# Side-chain swaps in a minibinder against a DUF2249 domain

The binder covers a surface of a DUF2249 domain-containing protein from Pseudomonadota that comprises one face of a helix, the neighboring loops and adjacent strands. Small and aromatic side chains line the helix, with charged ones nearby. All structures and effects described here come from computation, and none was measured experimentally.

Target sequence: MTTSSESDLYTTHVFDARGIARRFRHSAIFGALGALQAGEAMRFVNDHDPLPLLDQLRERFGKHIDIRYLQREPGNYVIDFVIV

Starting binder, a helical chain of 75 residues: SEEEERQLANILKFLRFLLRKGSITKFAKGMSDKEGKYLLRLLAKFARNNGEDELAEALAEAIEEVEEEEEEEEQ

Predicted structure:
């Protein structure tokens, strides 16, 4: 198998957090991420920049998560949380 | 409400992926706090109401496993 050489290949699955009640967002996001394997990513969609969440993800996953902004505009944030 | 149903439907799309890979129990274990368990029950009910019976059953079974593990730890 010769296809493993590309470093930015990963599978993505959309998780749309917009409008989910704030009390449930943390649990749903961490539960979903905990079910992913290396090489898989959550494509997180949100209406606000989730800076506190990103801090928590870095604390929880450390080097095993790669956070990549795809879209960073008010009302439309798209971020890949890549499990490595 | 319609907005709530759309939100739950979006979560269910992600859960269909987890169902295919057999990871619903892992998802449920990551939601073991009180708010997470409530959301799990909402998702199971919503899946059943929308005819997603396999997903609803997997969620229900996963909830039972989380509750059984908590009872064992309390002993």
């Amino acid at each position: 198998m010769t296809t493993s050489s590309e470093s930015d290949l990963y599978t993505t699955h959309v998780f749309d957090a917009r409008g989910i009640a704030r009390r449930f967002r943390h649990s749903a996001i961490f539960g979903a991420l905990g079910a992913l394997q290396a090489g898989e990513a959550m494509r997180f969609v949100n209406d606000h920049d989730p800076l506190p969440l990103l801090d928590q993800l870095r604390e929880r996953f450390g080097k095993h998560i790669d956070i990549r902004y795809l879209q960073r505009e008010p009302g439309n944030y798209v971020i890949d949380f890549v499990i490595v | 409400s319609e907005e709530e149903e759309r939100q739950l439907a979006n979560i269910l799309k992600f859960l269909r992926f987890l169902l295919r890979k057999g990871s619903i129990t892992k998802f449920a274990k990551g939601m073991s706090d009180k708010e997470g368990k409530y959301l799990l029950r909402l998702l199971a009910k919503f899946a059943r109401n929308n005819g997603e019976d396999e997903l609803a059953e997997a969620l229900a079974e996963a909830i039972e496993e989380v509750e059984e593990e908590e009872e064992e730890e309390e002993q």

Each design applies swaps to the best binder so far, the incumbent, and is compared with it. Swapped residues always belong to the binder.

## 1. Glu3 to Ser, Phe17 to Leu, Gly36 to Leu

Phe17, in helix 1, rests on target His13 and Leu36, while Glu3 (helix 1) and Gly36 (helix 3) only graze target Gly19 and Ser27, respectively. The design is predicted to impair binding severely and is discarded. No reliable complex emerges. Leucine may be too bulky for the glycine's place, but the swaps cannot be separated.

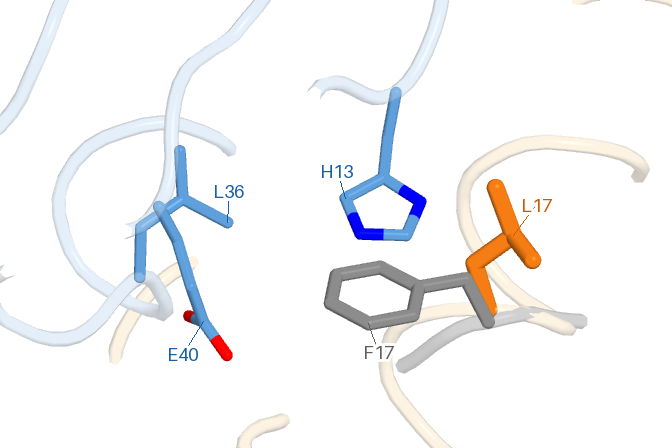
Phe17 to Leu, overlaid on the earlier pose near target His13, Leu36 and Glu40, with the old side chain gray, the new one orange and target residues blue. In every panel, a dashed line is a polar contact in that particular model; the text follows the consensus of the predictions, so the two can differ.

## 2. Ser23 to Arg

Ser23, in helix 2, scarcely reaches target Ala35. Predicted affinity rises, and this design becomes the incumbent. The arginine packs against target Ala35 and Gln37, hydrogen-bonds to the former's backbone and to the latter, and takes over from binder Lys21 in a salt bridge with target Glu40. Its length and multiple hydrogen-bond donors probably suit this polar edge.

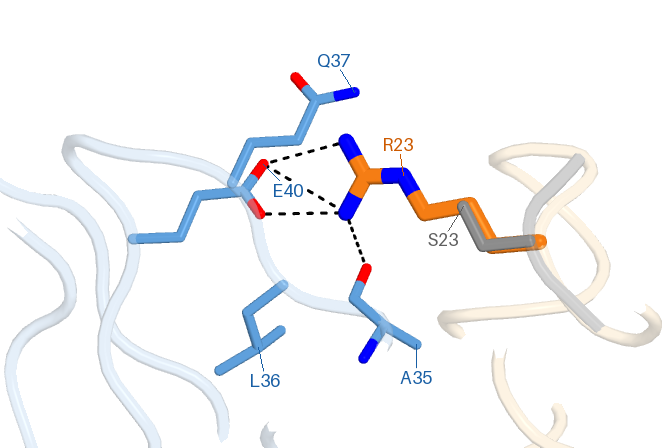
Ser23 to Arg, with target Ala35, Leu36, Gln37 and Glu40.

## 3. Asn10 to Ser, Phe27 to Trp, Asp33 to Asn

Asn10 (helix 1) brushes target Asp16, Phe27 (helix 2) covers target Gly31 and Ala32, and the loop residue Asp33 hydrogen-bonds to target Ser27. The combination is predicted to be highly damaging and is dropped. Ser10 bonds to the backbone of target Asp16, but Trp27 trades target Ala32 for Ala35, and both Asn33 and binder Met31 lose their hold on target Ser27. Disturbed packing along the target helix may be responsible.

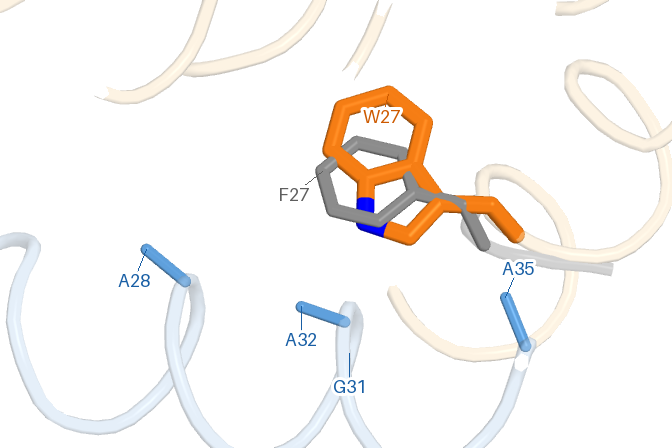
Phe27 to Trp, with target Ala28, Gly31, Ala32 and Ala35.

## 4. Asn10 to Tyr, Arg23 to Lys, Asp33 to Asn

Asn10 lies lightly against target Asp16, binder Arg23 engages target Ala35, Gln37 and Glu40, and Asp33 bonds to target Ser27. Predicted affinity falls steeply, so the incumbent stays. Tyr10 packs on target Asp16 and Gly19, but Lys23 keeps only target Ala35, and Asn33 again loses its hydrogen bond. Either polar loss could contribute.

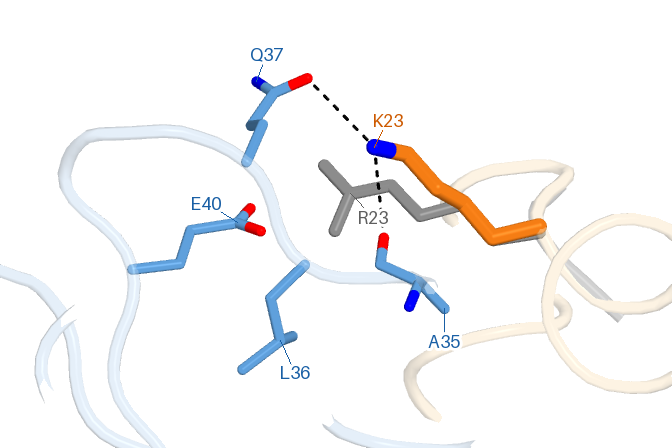
Arg23 to Lys, with target Ala35, Leu36, Gln37 and Glu40.

## 5. Tyr38 to Asp

Tyr38, in helix 3, leans on target Arg23 and Phe24. The swap is predicted to be tolerated, without gain, and is not kept. Aspartate hardly reaches target Phe24, and binder Glu35 loses its salt bridge to target Arg23. These contacts appear dispensable, although a negative charge near the arginine may offer some compensation.

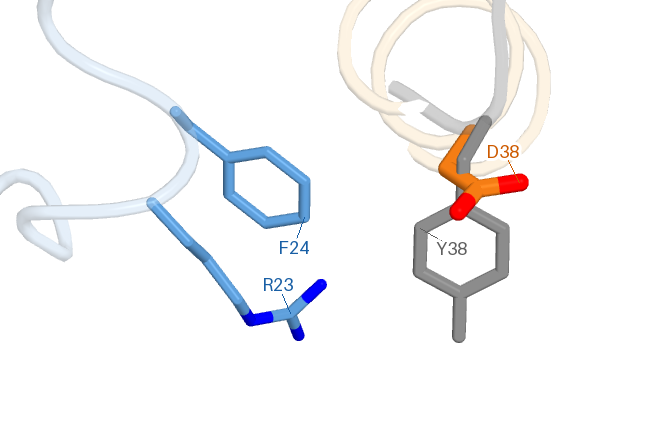
Tyr38 to Asp, with target Arg23 and Phe24.

## 6. Asn10 to Lys, Lys26 to Asp, Glu74 to Ala

Asn10 barely meets target Asp16, Lys26 (helix 2) lies against target Gly34 and Ala35, and Glu74 (helix 4) has no persistent target contact. The design is predicted to improve binding, and all three swaps are carried forward. Lys10 forms a salt bridge with target Asp16, packs on Ile20 and bonds to the Arg18 backbone, despite that residue's like charge. Binder Asp26 retains only target Ala35. The new charge pair is a plausible cause, though it is not tested alone.

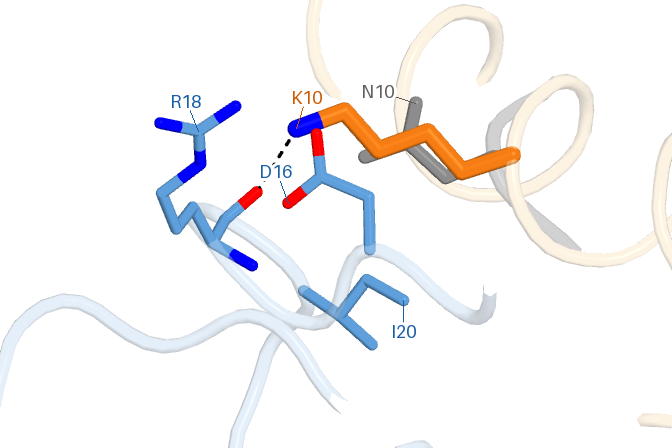
Asn10 to Lys, with target Asp16, Arg18 and Ile20.

## 7. Gly30 to Glu

Gly30, in helix 2, makes glancing contact with target Gly31. Predicted affinity is essentially unchanged, and glycine stays. The glutamate packs on target Phe30, Gly31 and Gly34 and pairs with Arg60, while binder Lys10 and Phe14 lose target Ile20 and Val14, respectively. Those losses, or the cost of stripping water from a charged group, may offset the gains.

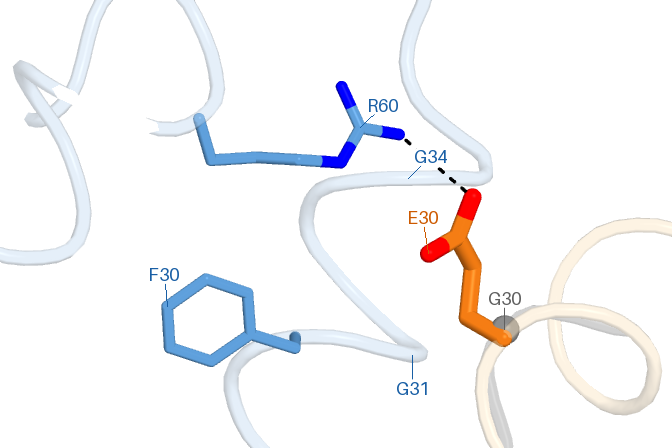
Gly30 to Glu, with target Phe30, Gly31, Gly34 and Arg60.

## 8. Asp26 to Glu, Leu39 to Tyr

Asp26 touches target Ala35, and Leu39, in helix 3, sits against target Phe24 and Ala28. This pair is predicted to impair binding and is set aside. Glu26 keeps the same partner, whereas Tyr39 exchanges target Ala28 for Ile20. Binder Gln7 and Lys10 lose their hydrogen bonds to the backbone of target Ala21 and Arg18, suggesting that the larger ring displaces helix 1 from this loop.

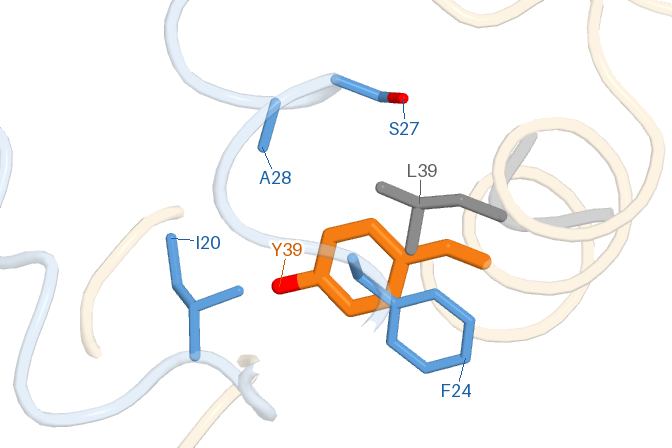
Leu39 to Tyr, with target Ile20, Phe24, Ser27 and Ala28.

## 9. Glu4 to Leu

Glu4, early in helix 1, forms a salt bridge with target Arg23. The swap is predicted to be advantageous and enters the incumbent. Leucine gives up the charge pair and packs on target Phe24. Covering this aromatic ring is probably worth more than a salt bridge that competes with water.

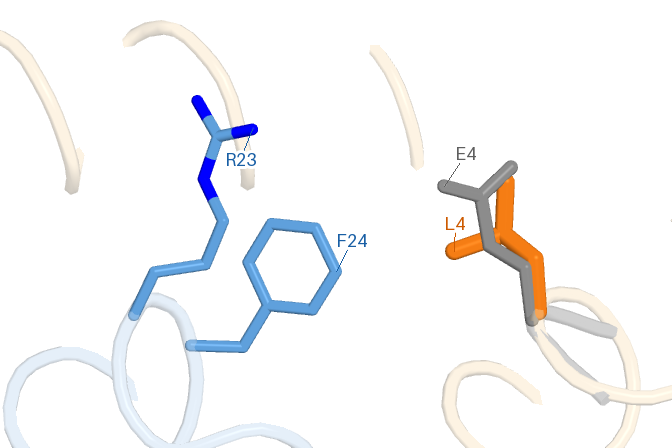
Glu4 to Leu, with target Arg23 and Phe24.

## 10. Phe17 to Glu

Phe17 contacts target His13 and Leu36. The change is predicted to be neutral and is not adopted. Glutamate loses target Leu36 but packs against and hydrogen-bonds to His13, which also gains a bond from binder Lys21. Polar contacts seem able to substitute for the ring here.

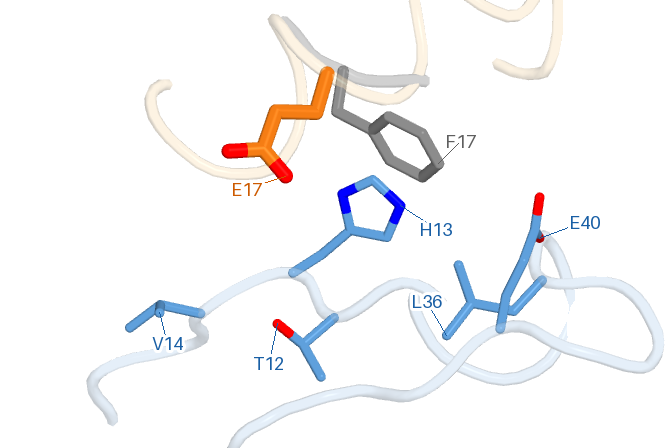
Phe17 to Glu, with target Thr12, His13, Val14, Leu36 and Glu40.

## 11. Gln7 to Glu, Phe17 to Trp, Met31 to Gln

Gln7 (helix 1) packs on target Gly19 and Ile20 and bonds to the Ala21 backbone. Phe17 rests on target His13 and Leu36, and the loop residue Met31 on target Ser27 and Gly31. Predicted affinity holds about level, leaving the incumbent in place. Glu7 preserves the backbone bond, Trp17 adds target Thr12, and Gln31 bonds to the backbone of target Ser27. Losses, including the salt bridge from binder Glu35 to target Arg23, may balance these additions.

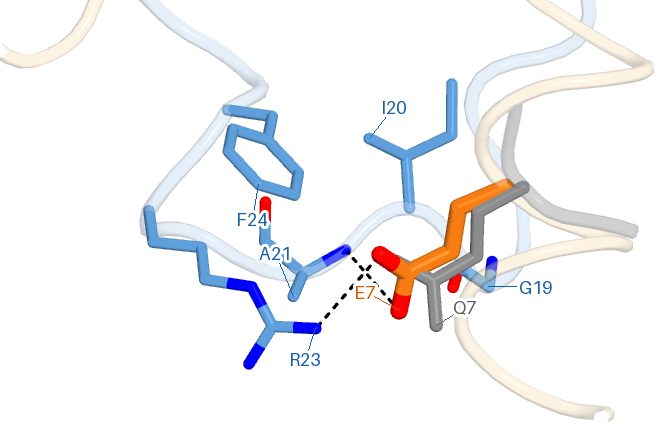
Gln7 to Glu, with target Gly19, Ile20, Ala21, Arg23 and Phe24.

## 12. Leu18 to Phe

Leu18, in helix 1, abuts target Ala35. Predicted affinity falls, and leucine is retained. The ring additionally reaches target Ala32 and Leu36, but binder Phe14 loses target Leu36, and binder Leu39 loses target Ala28. The extra bulk probably disturbs neighbors that already fit.

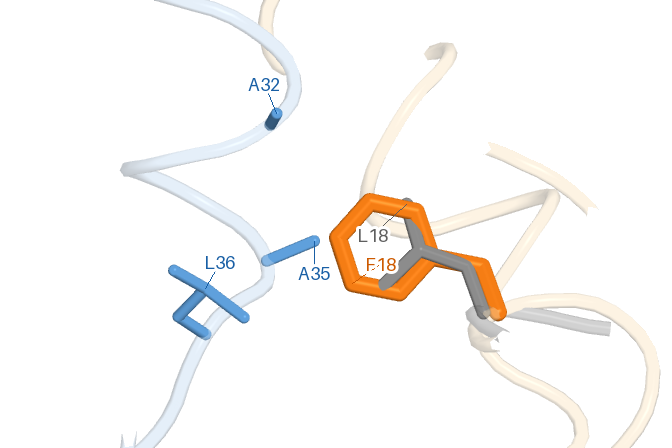
Leu18 to Phe, with target Ala32, Ala35 and Leu36.

## 13. Phe14 to Trp

Phe14, midway along helix 1, nestles among target His13, Phe15, Ala32, Leu36 and Met42. The swap is predicted to be damaging and is rejected. Tryptophan keeps all these partners and adds target Val14, so the contacts do not explain the result. The indole may fit this site with more strain.

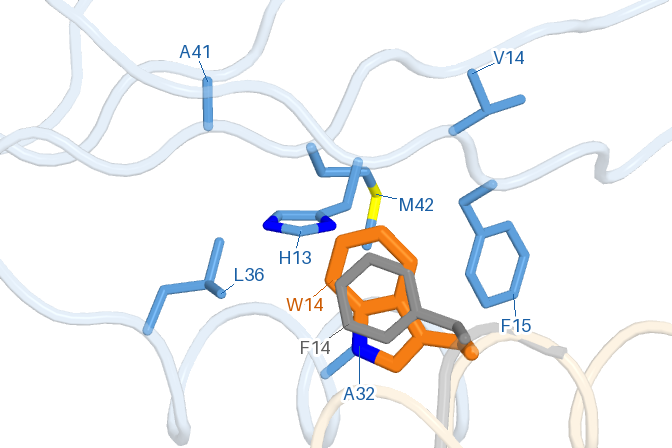
Phe14 to Trp, with target His13, Val14, Phe15, Ala32, Leu36 and Met42.

## 14. Ile11 to Ala, Phe17 to Ala

Ile11, in helix 1, meets target Ala28, and Phe17 meets target His13 and Leu36. The design is predicted to impair binding greatly and goes no further. Neither alanine maintains a target contact, binder Leu4 leaves target Phe24, and binder Lys10 loses its salt bridge to target Asp16. Because position 17 accepts varied side chains, losing Ile11 is the likelier cause, although alanine is not tested alone at either site.

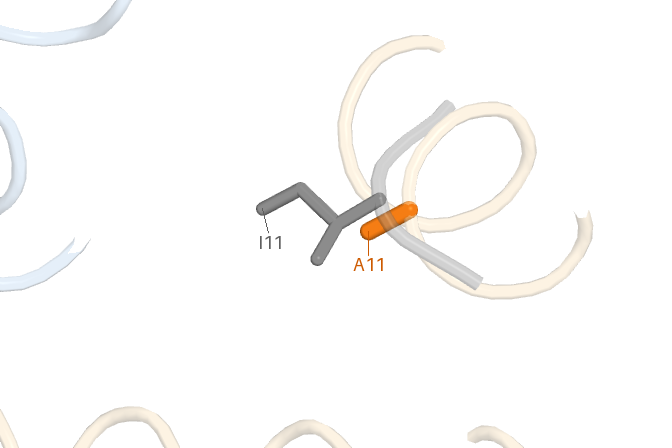
Ile11 to Ala, with the old binder overlaid on the new pose and no target residue near enough to draw.

## 15. Gln7 to Met, Phe14 to Lys, Leu39 to Tyr

Gln7 holds the target loop from Gly19 to Ala21, Phe14 occupies the largely nonpolar site by target Phe15, and Leu39 contacts target Phe24 and Ala28. Predicted affinity falls sharply, and the incumbent stands. No dependable pose is obtained. Burying a lysine is probably costly, but methionine also lacks glutamine's hydrogen-bonding amide, and Tyr39 already featured in the unfavorable design 8.

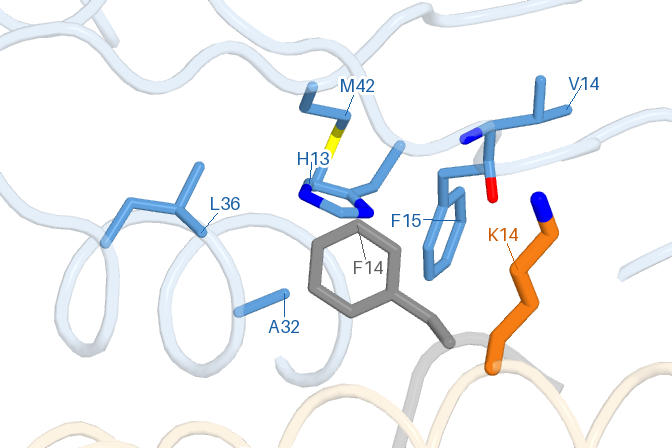
Phe14 to Lys, overlaid on the earlier pose near target His13, Phe15, Ala32, Leu36 and Met42.

## 16. Phe17 to Ile, Lys37 to Leu

Phe17 lies on target His13 and Leu36, while Lys37, in helix 3, has no lasting target contact. The pair is predicted to improve binding, and both swaps are kept. Ile17 touches only target His13, and Leu37 still makes no steady contact. Binder Lys21 now packs on target His13 and regains its salt bridge to Glu40. The smaller residue 17 may give it room, but an indirect effect of Leu37 is also possible.

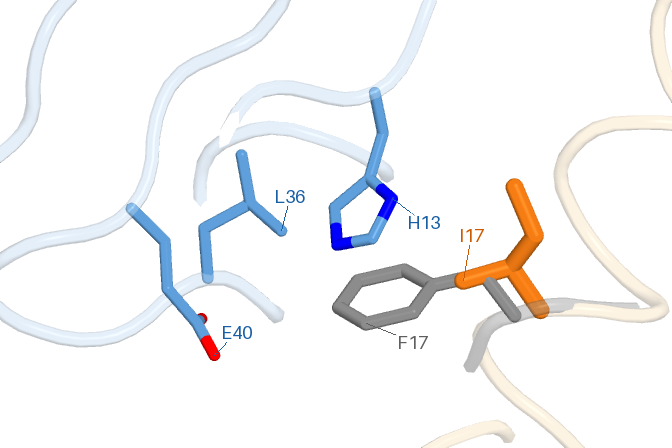
Phe17 to Ile, with target His13, Leu36 and Glu40.

## The resulting binder

Design 16 is the best overall, with a confidently modelled interface and much stronger predicted binding than the start. It carries Glu4 to Leu, Asn10 to Lys, Phe17 to Ile, Ser23 to Arg, Lys26 to Asp, Lys37 to Leu and Glu74 to Ala.

Final sequence: SEELERQLAKILKFLRILLRKGRITDFAKGMSDKEGLYLLRLLAKFARNNGEDELAEALAEAIEEVEEEEEEEAQ

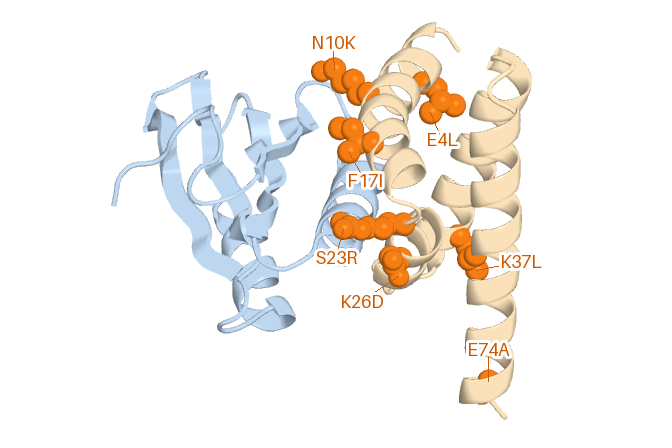
The final complex, with the target pale blue, the binder pale orange and side chains that differ from the start as orange spheres.

## What the target wants from a binder

The predictions favor a closely fitted nonpolar center. Binder Phe14 sits between the target's strand and helix, while binder Ile11, Leu18 and Phe27 cover target Ala28, Gly31, Ala32 and Ala35. Leucines at binder positions 4, 39 and 42 surround target Phe24.

At the edges, the predictions favor long polar side chains: binder Arg23 for target Gln37 and Glu40, and probably Lys10 for target Asp16. Hydrogen bonds from binder Gln7 to the target Ala21 backbone and from binder Asp33 to target Ser27 also appear worth preserving. Binder positions 17, 30 and 38 accept substantial changes, and an added salt bridge need not raise predicted affinity.

Larger rings at binder positions 14 and 18 are disfavored. On evidence from combined swaps only, the predictions also argue against enlarging binder residues 27, 36 or 39, trimming Ile11, neutralizing Asp33 or placing a charge at position 14.